# Edits to a minibinder against a DUF4864 protein

An arginine stood out at the binding site, a positive charge on a strand otherwise flanked by largely hydrophobic surface. It belonged to the target, a DUF4864 domain-containing protein from Granulosicoccus antarcticus, against which a helical 70-residue minibinder was edited. All structures and effects described here were computed, and none was measured experimentally.

Target sequence: MANSTQLWLAIPTITGLARFLLKTATGNTLALLIVLASTMAYSQTSLASSRIIEPNENFTPQQVVQIVVDSLKHNDADNDAGIATVFRFASPANKISTGPLNRFRAMIKKGFPDMLNHSNARYEAMKVSGNTAIQAVWLMTHSGKEIGYAFQLSKQSGGQNANMWLTDRVIPLGIGKESGLRI

Starting binder: MKKEFLKSFEKLIKKFEKKGVSKSLIKRIEKFGLNMVENLEGLEDDPEALQFLYNDAMDFARDLLIAEAA

Here is the predicted structure of the unmutated complex.
Amino acid sequence: MANSTQLWLAIPTITGLARFLLKTATGNTLALLIVLASTMAYSQTSLASSRIIEPNENFTPQQVVQIVVDSLKHNDADNDAGIATVFRFASPANKISTGPLNRFRAMIKKGFPDMLNHSNARYEAMKVSGNTAIQAVWLMTHSGKEIGYAFQLSKQSGGQNANMWLTDRVIPLGIGKESGLRI
Amino acid sequence: MKKEFLKSFEKLIKKFEKKGVSKSLIKRIEKFGLNMVENLEGLEDDPEALQFLYNDAMDFARDLLIAEAA
Repeated sequence: MANSTQLWLAIPTITGLARFLLKTATGNTLALLIVLASTMAYSQTSLASSRIIEPNENFTPQQVVQIVVDSLKHNDADNDAGIATVFRFASPANKISTGPLNRFRAMIKKGFPDMLNHSNARYEAMKVSGNTAIQAVWLMTHSGKEIGYAFQLSKQSGGQNANMWLTDRVIPLGIGKESGLRI
Repeated sequence: MKKEFLKSFEKLIKKFEKKGVSKSLIKRIEKFGLNMVENLEGLEDDPEALQFLYNDAMDFARDLLIAEAA
């Protein structure tokens, strides 16, 4: 009777896709399933890779500041993955004073809250002197204020971080260019 | 810790005032010091971090004053 056709149509999700593949061809069906599995694996791998940015010697000091500022801008307060990225780019000397990560998270939220989820960033020219660098970045806050921060970096001389640019200090410069400190 | 920072910071400012650093920079450095105290008030329960950040602020202000005096 008509019941077998209705059952086929009445189970449309995974079963419907499986029946469609069986109708097309045996050889083509296997190739199609392999392609679908490959795309799902690539998508998961890409998502995992995009969440973790590690310091390395190929980043310029300008790129390090951009990574840190972007990580603070896009920080999700539920997991603080942005703050965790900032901490990974902190120098060993900085980490000794501000770590471990949970203590660093509290320090950022209590002492530097206006850096989190800022709406825009304006970068001044970086000054590089040998193995040190400094850059002022002006962040637009949620309240519409522009607050300056000086990012001080050094190129590491040895250890596991040799030749990497890392953040030594972040100094609040104050509100607006006219009332804040200039560097 | 706040009291000691402000005292040391004031001494730093007076030293460079005597050296003839511009009044504009002196006013900005004074405001920077007060703003630092305000920003770090939430860190009173972490005196090691607080002292580290106060030392950073002191060193930064000193470097700017030295550069201006040169």

In the starting model, the binder's second and third helices covered the target's Ile171, Leu173 and Leu181, while acidic binder residues paired with the target's Arg103, Lys110 and Arg169. Each step was made on, and compared with, the best design so far, called the parent sequence.

## Step 1: A49V

The predicted outcome of A49V was a large loss of affinity. Ala49, on the binder's third helix, had only grazed the target's Ser97 and Arg103, and the valine variant could not be placed reliably. A branched side chain may have crowded this spot or weakened the helix.

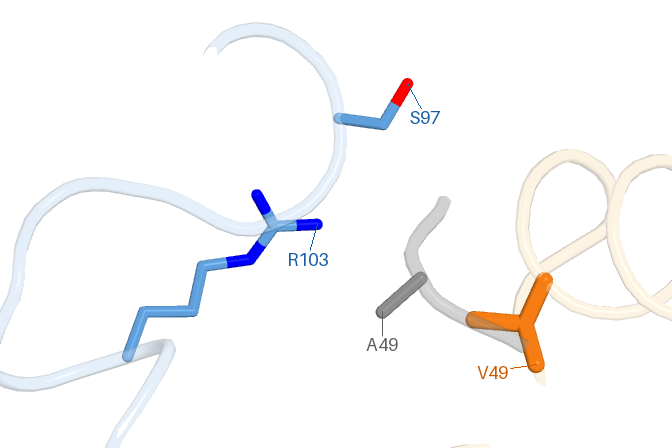
A49V overlaid on the parent pose near Ser97 and Arg103, with the old side chain gray, the new one orange and target residues blue. The close-ups each come from a single predicted structure, whose polar contacts are dashed; the text follows the consensus of the predictions, so the two can differ.

## Step 2: F16H+Q51K+F52R

With F16H+Q51K+F52R, predicted binding went up sharply. On the third helix, Phe52 had rested against the target's polar Ser97 and Thr98. Arg52 still touched Ser97 and donated hydrogen bonds, which phenylalanine's ring cannot, to the target's Asn94, Ser97 and the Asp168 backbone. Binder positions 16 and 51 made no lasting target contact before or after, so arginine was the likeliest contributor, although this step did not isolate it. All three edits were carried forward.

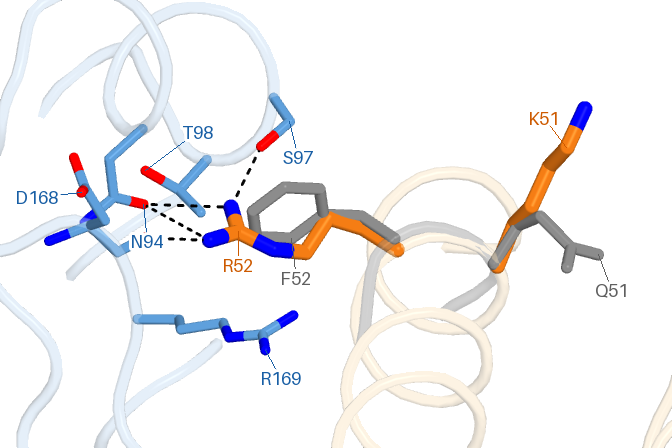
F52R and Q51K with the target's Asn94, Ser97, Thr98, Asp168 and Arg169.

## Step 3: F32M

F32M was a probable impairment of binding, and a large one. Phe32, on the second helix, had packed against the target's Ile171 and Leu181, whereas methionine reached Leu173 instead. The binder's Ile29 also lost Leu181. A broad, rigid ring apparently covered this hydrophobic patch better than a flexible chain.

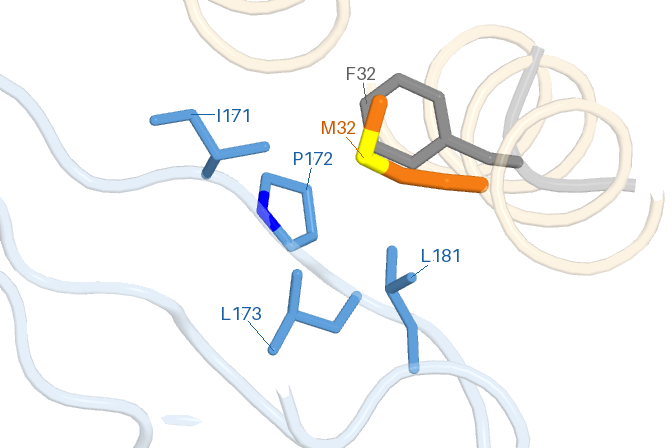
F32M with the target's Ile171, Pro172, Leu173 and Leu181.

## Step 4: N35D+M36L+R52Q

For predicted binding, N35D+M36L+R52Q was strongly detrimental, and no dependable complex emerged. In the parent sequence, Asn35 had skimmed the target's Pro172 and Gly174, and Met36 had packed on Pro172. The shorter, neutral Gln52 may have failed to span arginine's hydrogen-bond partners, but the edits could not be judged separately.

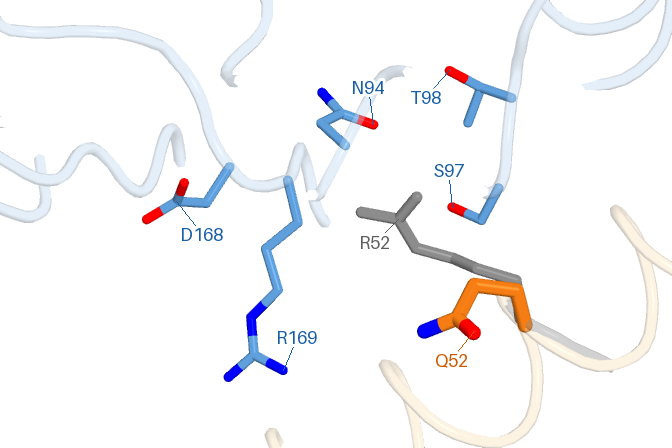
R52Q overlaid on the parent pose near the target's Asn94, Ser97 and Asp168.

## Step 5: L12F+H16F+F32Y

Introduced into the binder, L12F+H16F+F32Y severely compromised predicted affinity and left the binding mode uncertain. Positions 12 and 16, on the first helix, had lain clear of the target. Tyr32 might have pushed a hydroxyl into the hydrophobic contact with the target's Ile171 and Leu181, although the added aromatic rings could equally have disturbed the binder's fold.

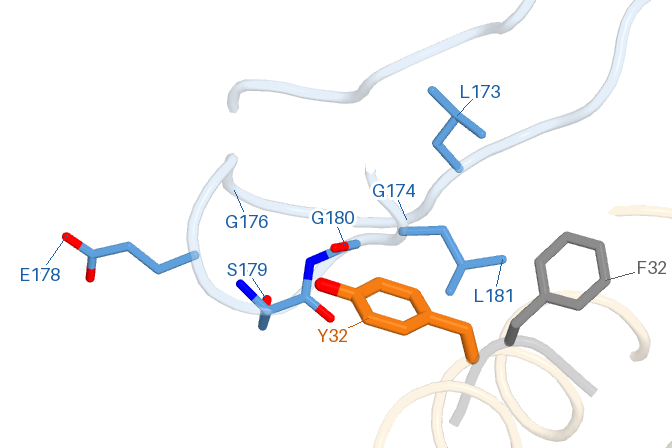
F32Y overlaid on the parent pose near the target's Leu173, Gly174 and Leu181.

## Step 6: K31R+F32L+G42R

The predicted outcome of K31R+F32L+G42R was a loss of affinity. Like methionine, Leu32 exchanged the target's Ile171 and Leu181 for Leu173. Gly42, late in the second helix, had hardly reached the target's Lys110; Arg42 packed on Gly111 and Pro113 and formed a salt bridge with Asp114. Binder position 31 made no stable contact either way. The new contacts may have offset only part of the cost of removing the ring.

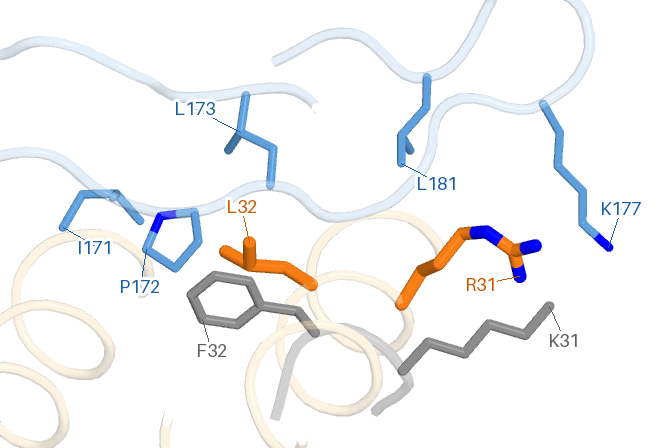
F32L and K31R with the target's Ile171, Leu173, Lys177 and Leu181.

## Step 7: R28F

With R28F, modelled binding went down. Arg28, on the second helix, had sat near the like charge of the target's Arg182, yet removing it brought no benefit. Phe28 merely brushed the target's Leu173 and Glu178, and the binder's Ile29 and Phe32 both lost Leu181. The ring seemed to unsettle neighbouring packing while finding little of its own.

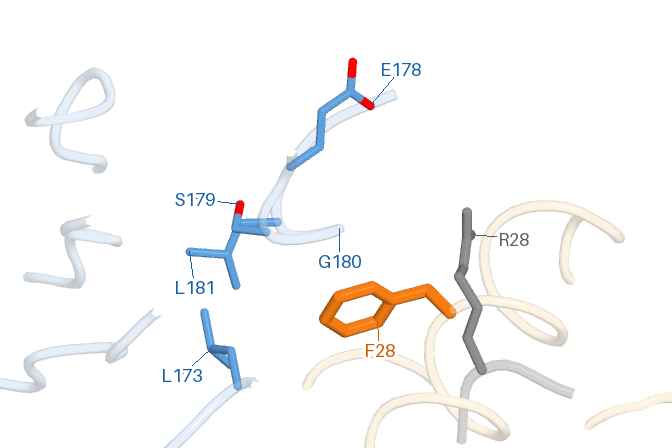
R28F with the target's Leu173, Glu178, Ser179, Gly180 and Leu181.

## Step 8: I13K+F32L+M58S

I13K+F32L+M58S probably impaired binding severely, as the variant found no convincing placement. Leu32 again removed the ring that had covered the target's Ile171 and Leu181. The binder's Ile13 and Met58 had no persistent target contacts, so making them polar may have acted through the packing of its own helices.

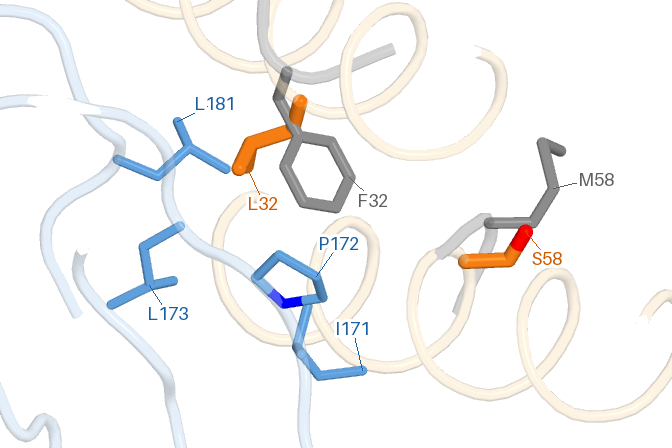
F32L and M58S overlaid on the parent pose near the target's Ile171, Leu173 and Leu181.

## Step 9: R28M+D56S+L64R

For binding, R28M+D56S+L64R was predicted to be highly detrimental, and no reliable pose resulted. Met28 removed the charge near the target's Arg182. On the third helix, Ser56 gave up aspartate's salt bridge with the target's Arg169, and Arg64 put a charge where leucine had packed on the target's Leu181. Either was a plausible cause, but neither was tested alone.

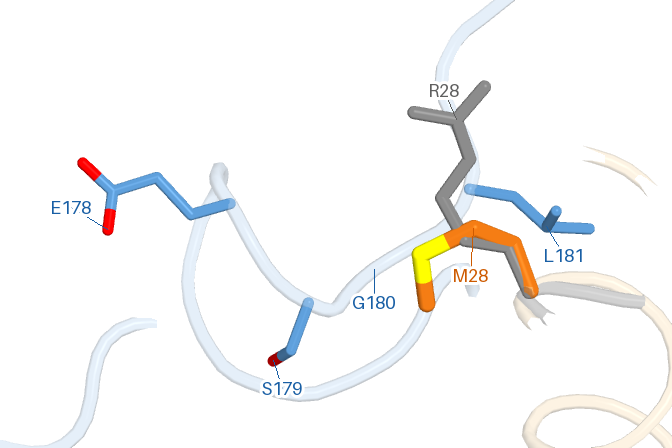
R28M overlaid on the parent pose near the target's Glu178, Ser179, Gly180 and Leu181.

## Step 10: R52Y

Introduced alone, R52Y greatly compromised computed affinity. Tyr52 lay against the target's Ser97 and Thr98, much as the original phenylalanine had, and the hydrogen bonds to Asn94, Ser97 and the Asp168 backbone disappeared. A hydroxyl was apparently no substitute for a guanidinium group, which supported arginine as the main source of the gain in step 2.

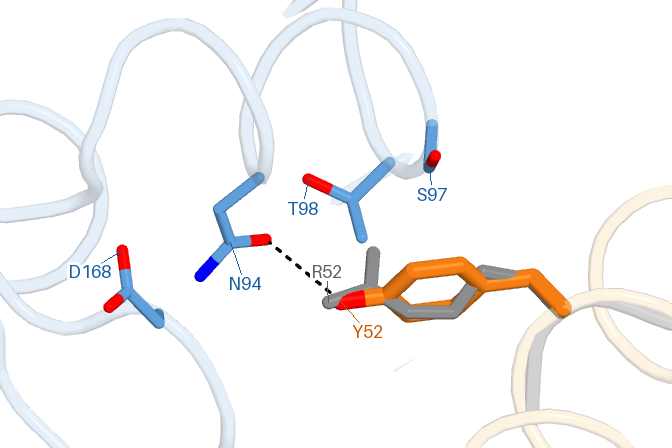
R52Y, with the parent binder overlaid on the new pose, near the target's Asn94, Ser97, Thr98 and Asp168.

## Step 11: F32M+R52Q+F60Q

The predicted outcome of F32M+R52Q+F60Q was a large loss of affinity, with no credible complex. Phe60, on the third helix, had nestled among the target's Ala150, Ile171, Leu173, Leu181 and Ile183, a poor environment for glutamine's amide. Its share of the loss was unclear, since Arg52's hydrogen bonds were also at stake and F32M had been costly by itself.

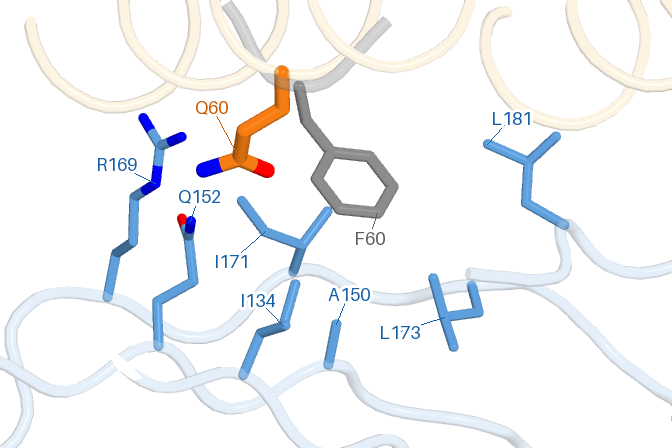
F60Q overlaid on the parent pose near the target's Ala150, Ile171, Leu173 and Leu181.

## Step 12: D46E

With D46E, predicted binding went up. Asp46, in the loop between the second and third helices, had formed a salt bridge with the target's Arg103; the longer glutamate packed and paired with Lys110 instead. The binder's Asn39 gained a hydrogen bond to the target's Gly111 backbone, Phe32 added Leu173 and Asn35 met Gly174. Some contacts lapsed, including the salt bridge from the binder's Asp59 to Arg169. The extra reach may have let the second helix seat better. D46E was carried forward.

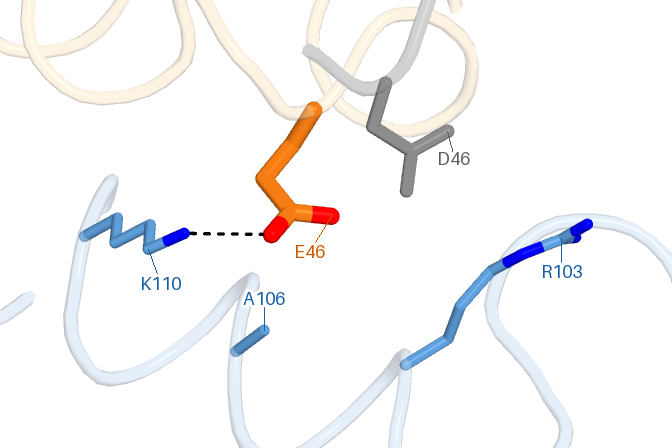
D46E with the target's Arg103, Ala106 and Lys110.

## Step 13: E46Y+D56I+D59Q

E46Y+D56I+D59Q was a probable major impairment of binding, and its pose could not be established. Glu46 had paired with the target's Lys110, Asp56 had packed on Arg169 and Ile171, and Asp59 had lightly touched Arg169. Together the edits stripped negative charge from a binder face that met basic residues, a likely reason for the loss.

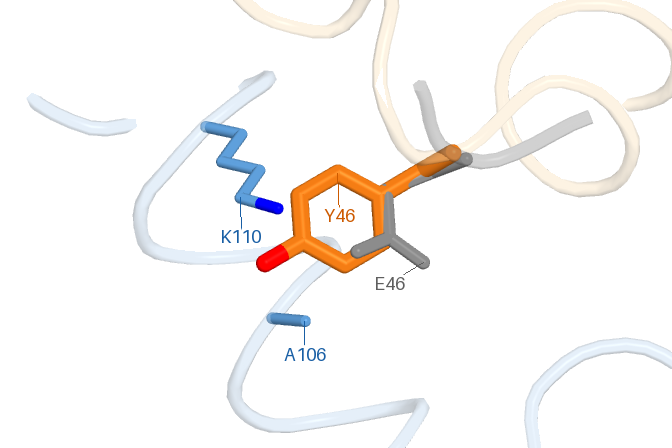
E46Y overlaid on the parent pose near the target's Ala106 and Lys110.

## Step 14: E46A+R52A+F60L

For modelled binding, E46A+R52A+F60L was very detrimental, leaving no trustworthy pose. The alanines could supply neither the salt bridge to the target's Lys110 nor the hydrogen bonds around Asn94. Leu60 offered less surface to the target's Ala150, Ile171, Leu173 and Ile183, but whether it would have sufficed in an otherwise unchanged binder remained unknown.

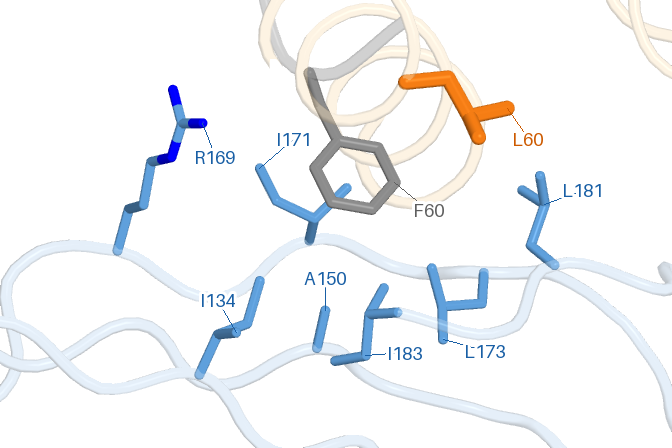
F60L overlaid on the parent pose near the target's Ala150, Ile171, Leu173 and Ile183.

## Step 15: N35D

Introduced into the second helix, N35D compromised predicted affinity. Asn35 had packed on the target's Gly174, which aspartate scarcely touched. The binder's Phe32, Asn39 and Leu43 lost Leu173, Pro172 and Met107, respectively, though other contacts formed. A carboxylate, unable to donate hydrogen bonds, probably suited this stretch of target backbone less well than a neutral amide.

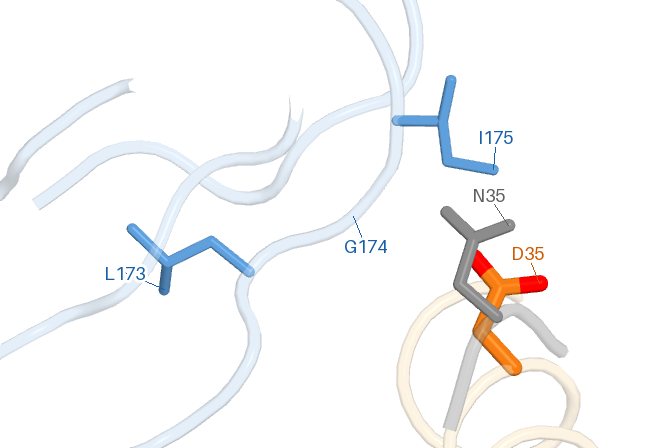
N35D with the target's Leu173, Gly174 and Ile175.

## Step 16: R28E

The predicted outcome of R28E was essentially no change in affinity. In this parent sequence Arg28 packed on the target's Gly180, and Glu28 touched Leu181 instead. Since charge reversal was tolerated and phenylalanine had not been, the position seemed to accept a long polar side chain of either sign. The edit was not retained.

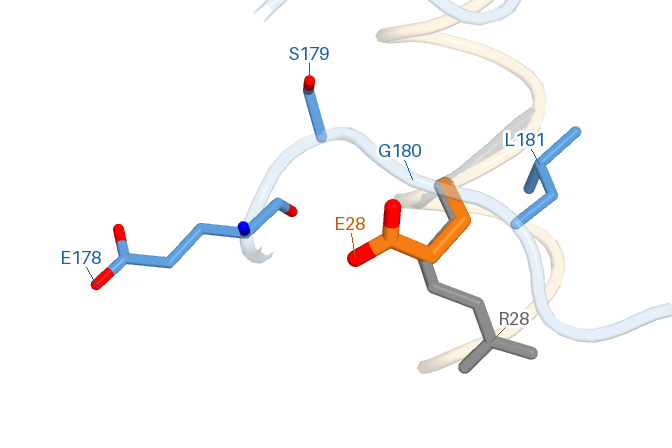
R28E with the target's Glu178, Ser179, Gly180 and Leu181.

## The resulting design

The best design came from step 12 and carried F16H+D46E+Q51K+F52R. Its interface was modelled with confidence, and its predicted binding far exceeded that of the starting binder.

Final binder: MKKEFLKSFEKLIKKHEKKGVSKSLIKRIEKFGLNMVENLEGLEDEPEALKRLYNDAMDFARDLLIAEAA

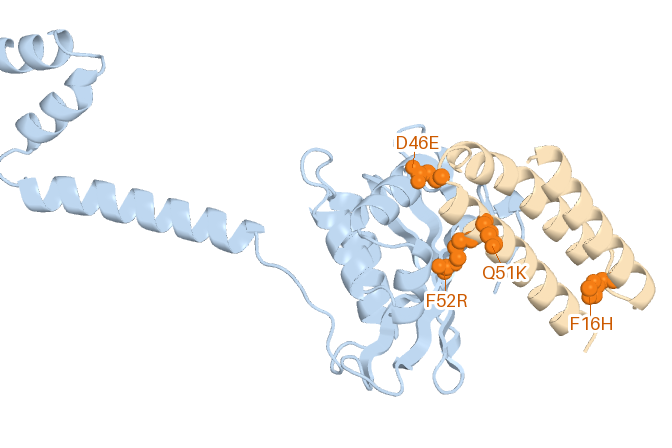
The final complex, with the target pale blue, the binder pale orange and side chains differing from the start as orange spheres.

## What the target favored

The predictions favored a hydrophobic centre with well-matched polar edges. The binder's Phe32 and Phe60 covered the target's Ile171 and Leu173, extending to Leu181 and to Ala150 and Ile183, respectively. Phenylalanine was preferred to methionine at position 32, whereas Phe60 was replaced only alongside other edits. At position 52, the target's Asn94, Ser97 and Asp168 backbone favored arginine, a long hydrogen-bond donor, over an aromatic ring.

Acidic binder residues complemented the target's basic ones: Asp45 and Glu46 paired with Lys110, Asp56 lay against Arg169, and Asp63 formed a salt bridge with it. Glutamate outperformed aspartate at position 46, a small alanine suited position 49, and neutral asparagine suited position 35.

The models argued against valine at 49, aspartate at 35, phenylalanine at 28, tyrosine at 52 and non-aromatic residues at 32. Less directly, they also discouraged removing the acids that faced the target's Lys110 and Arg169.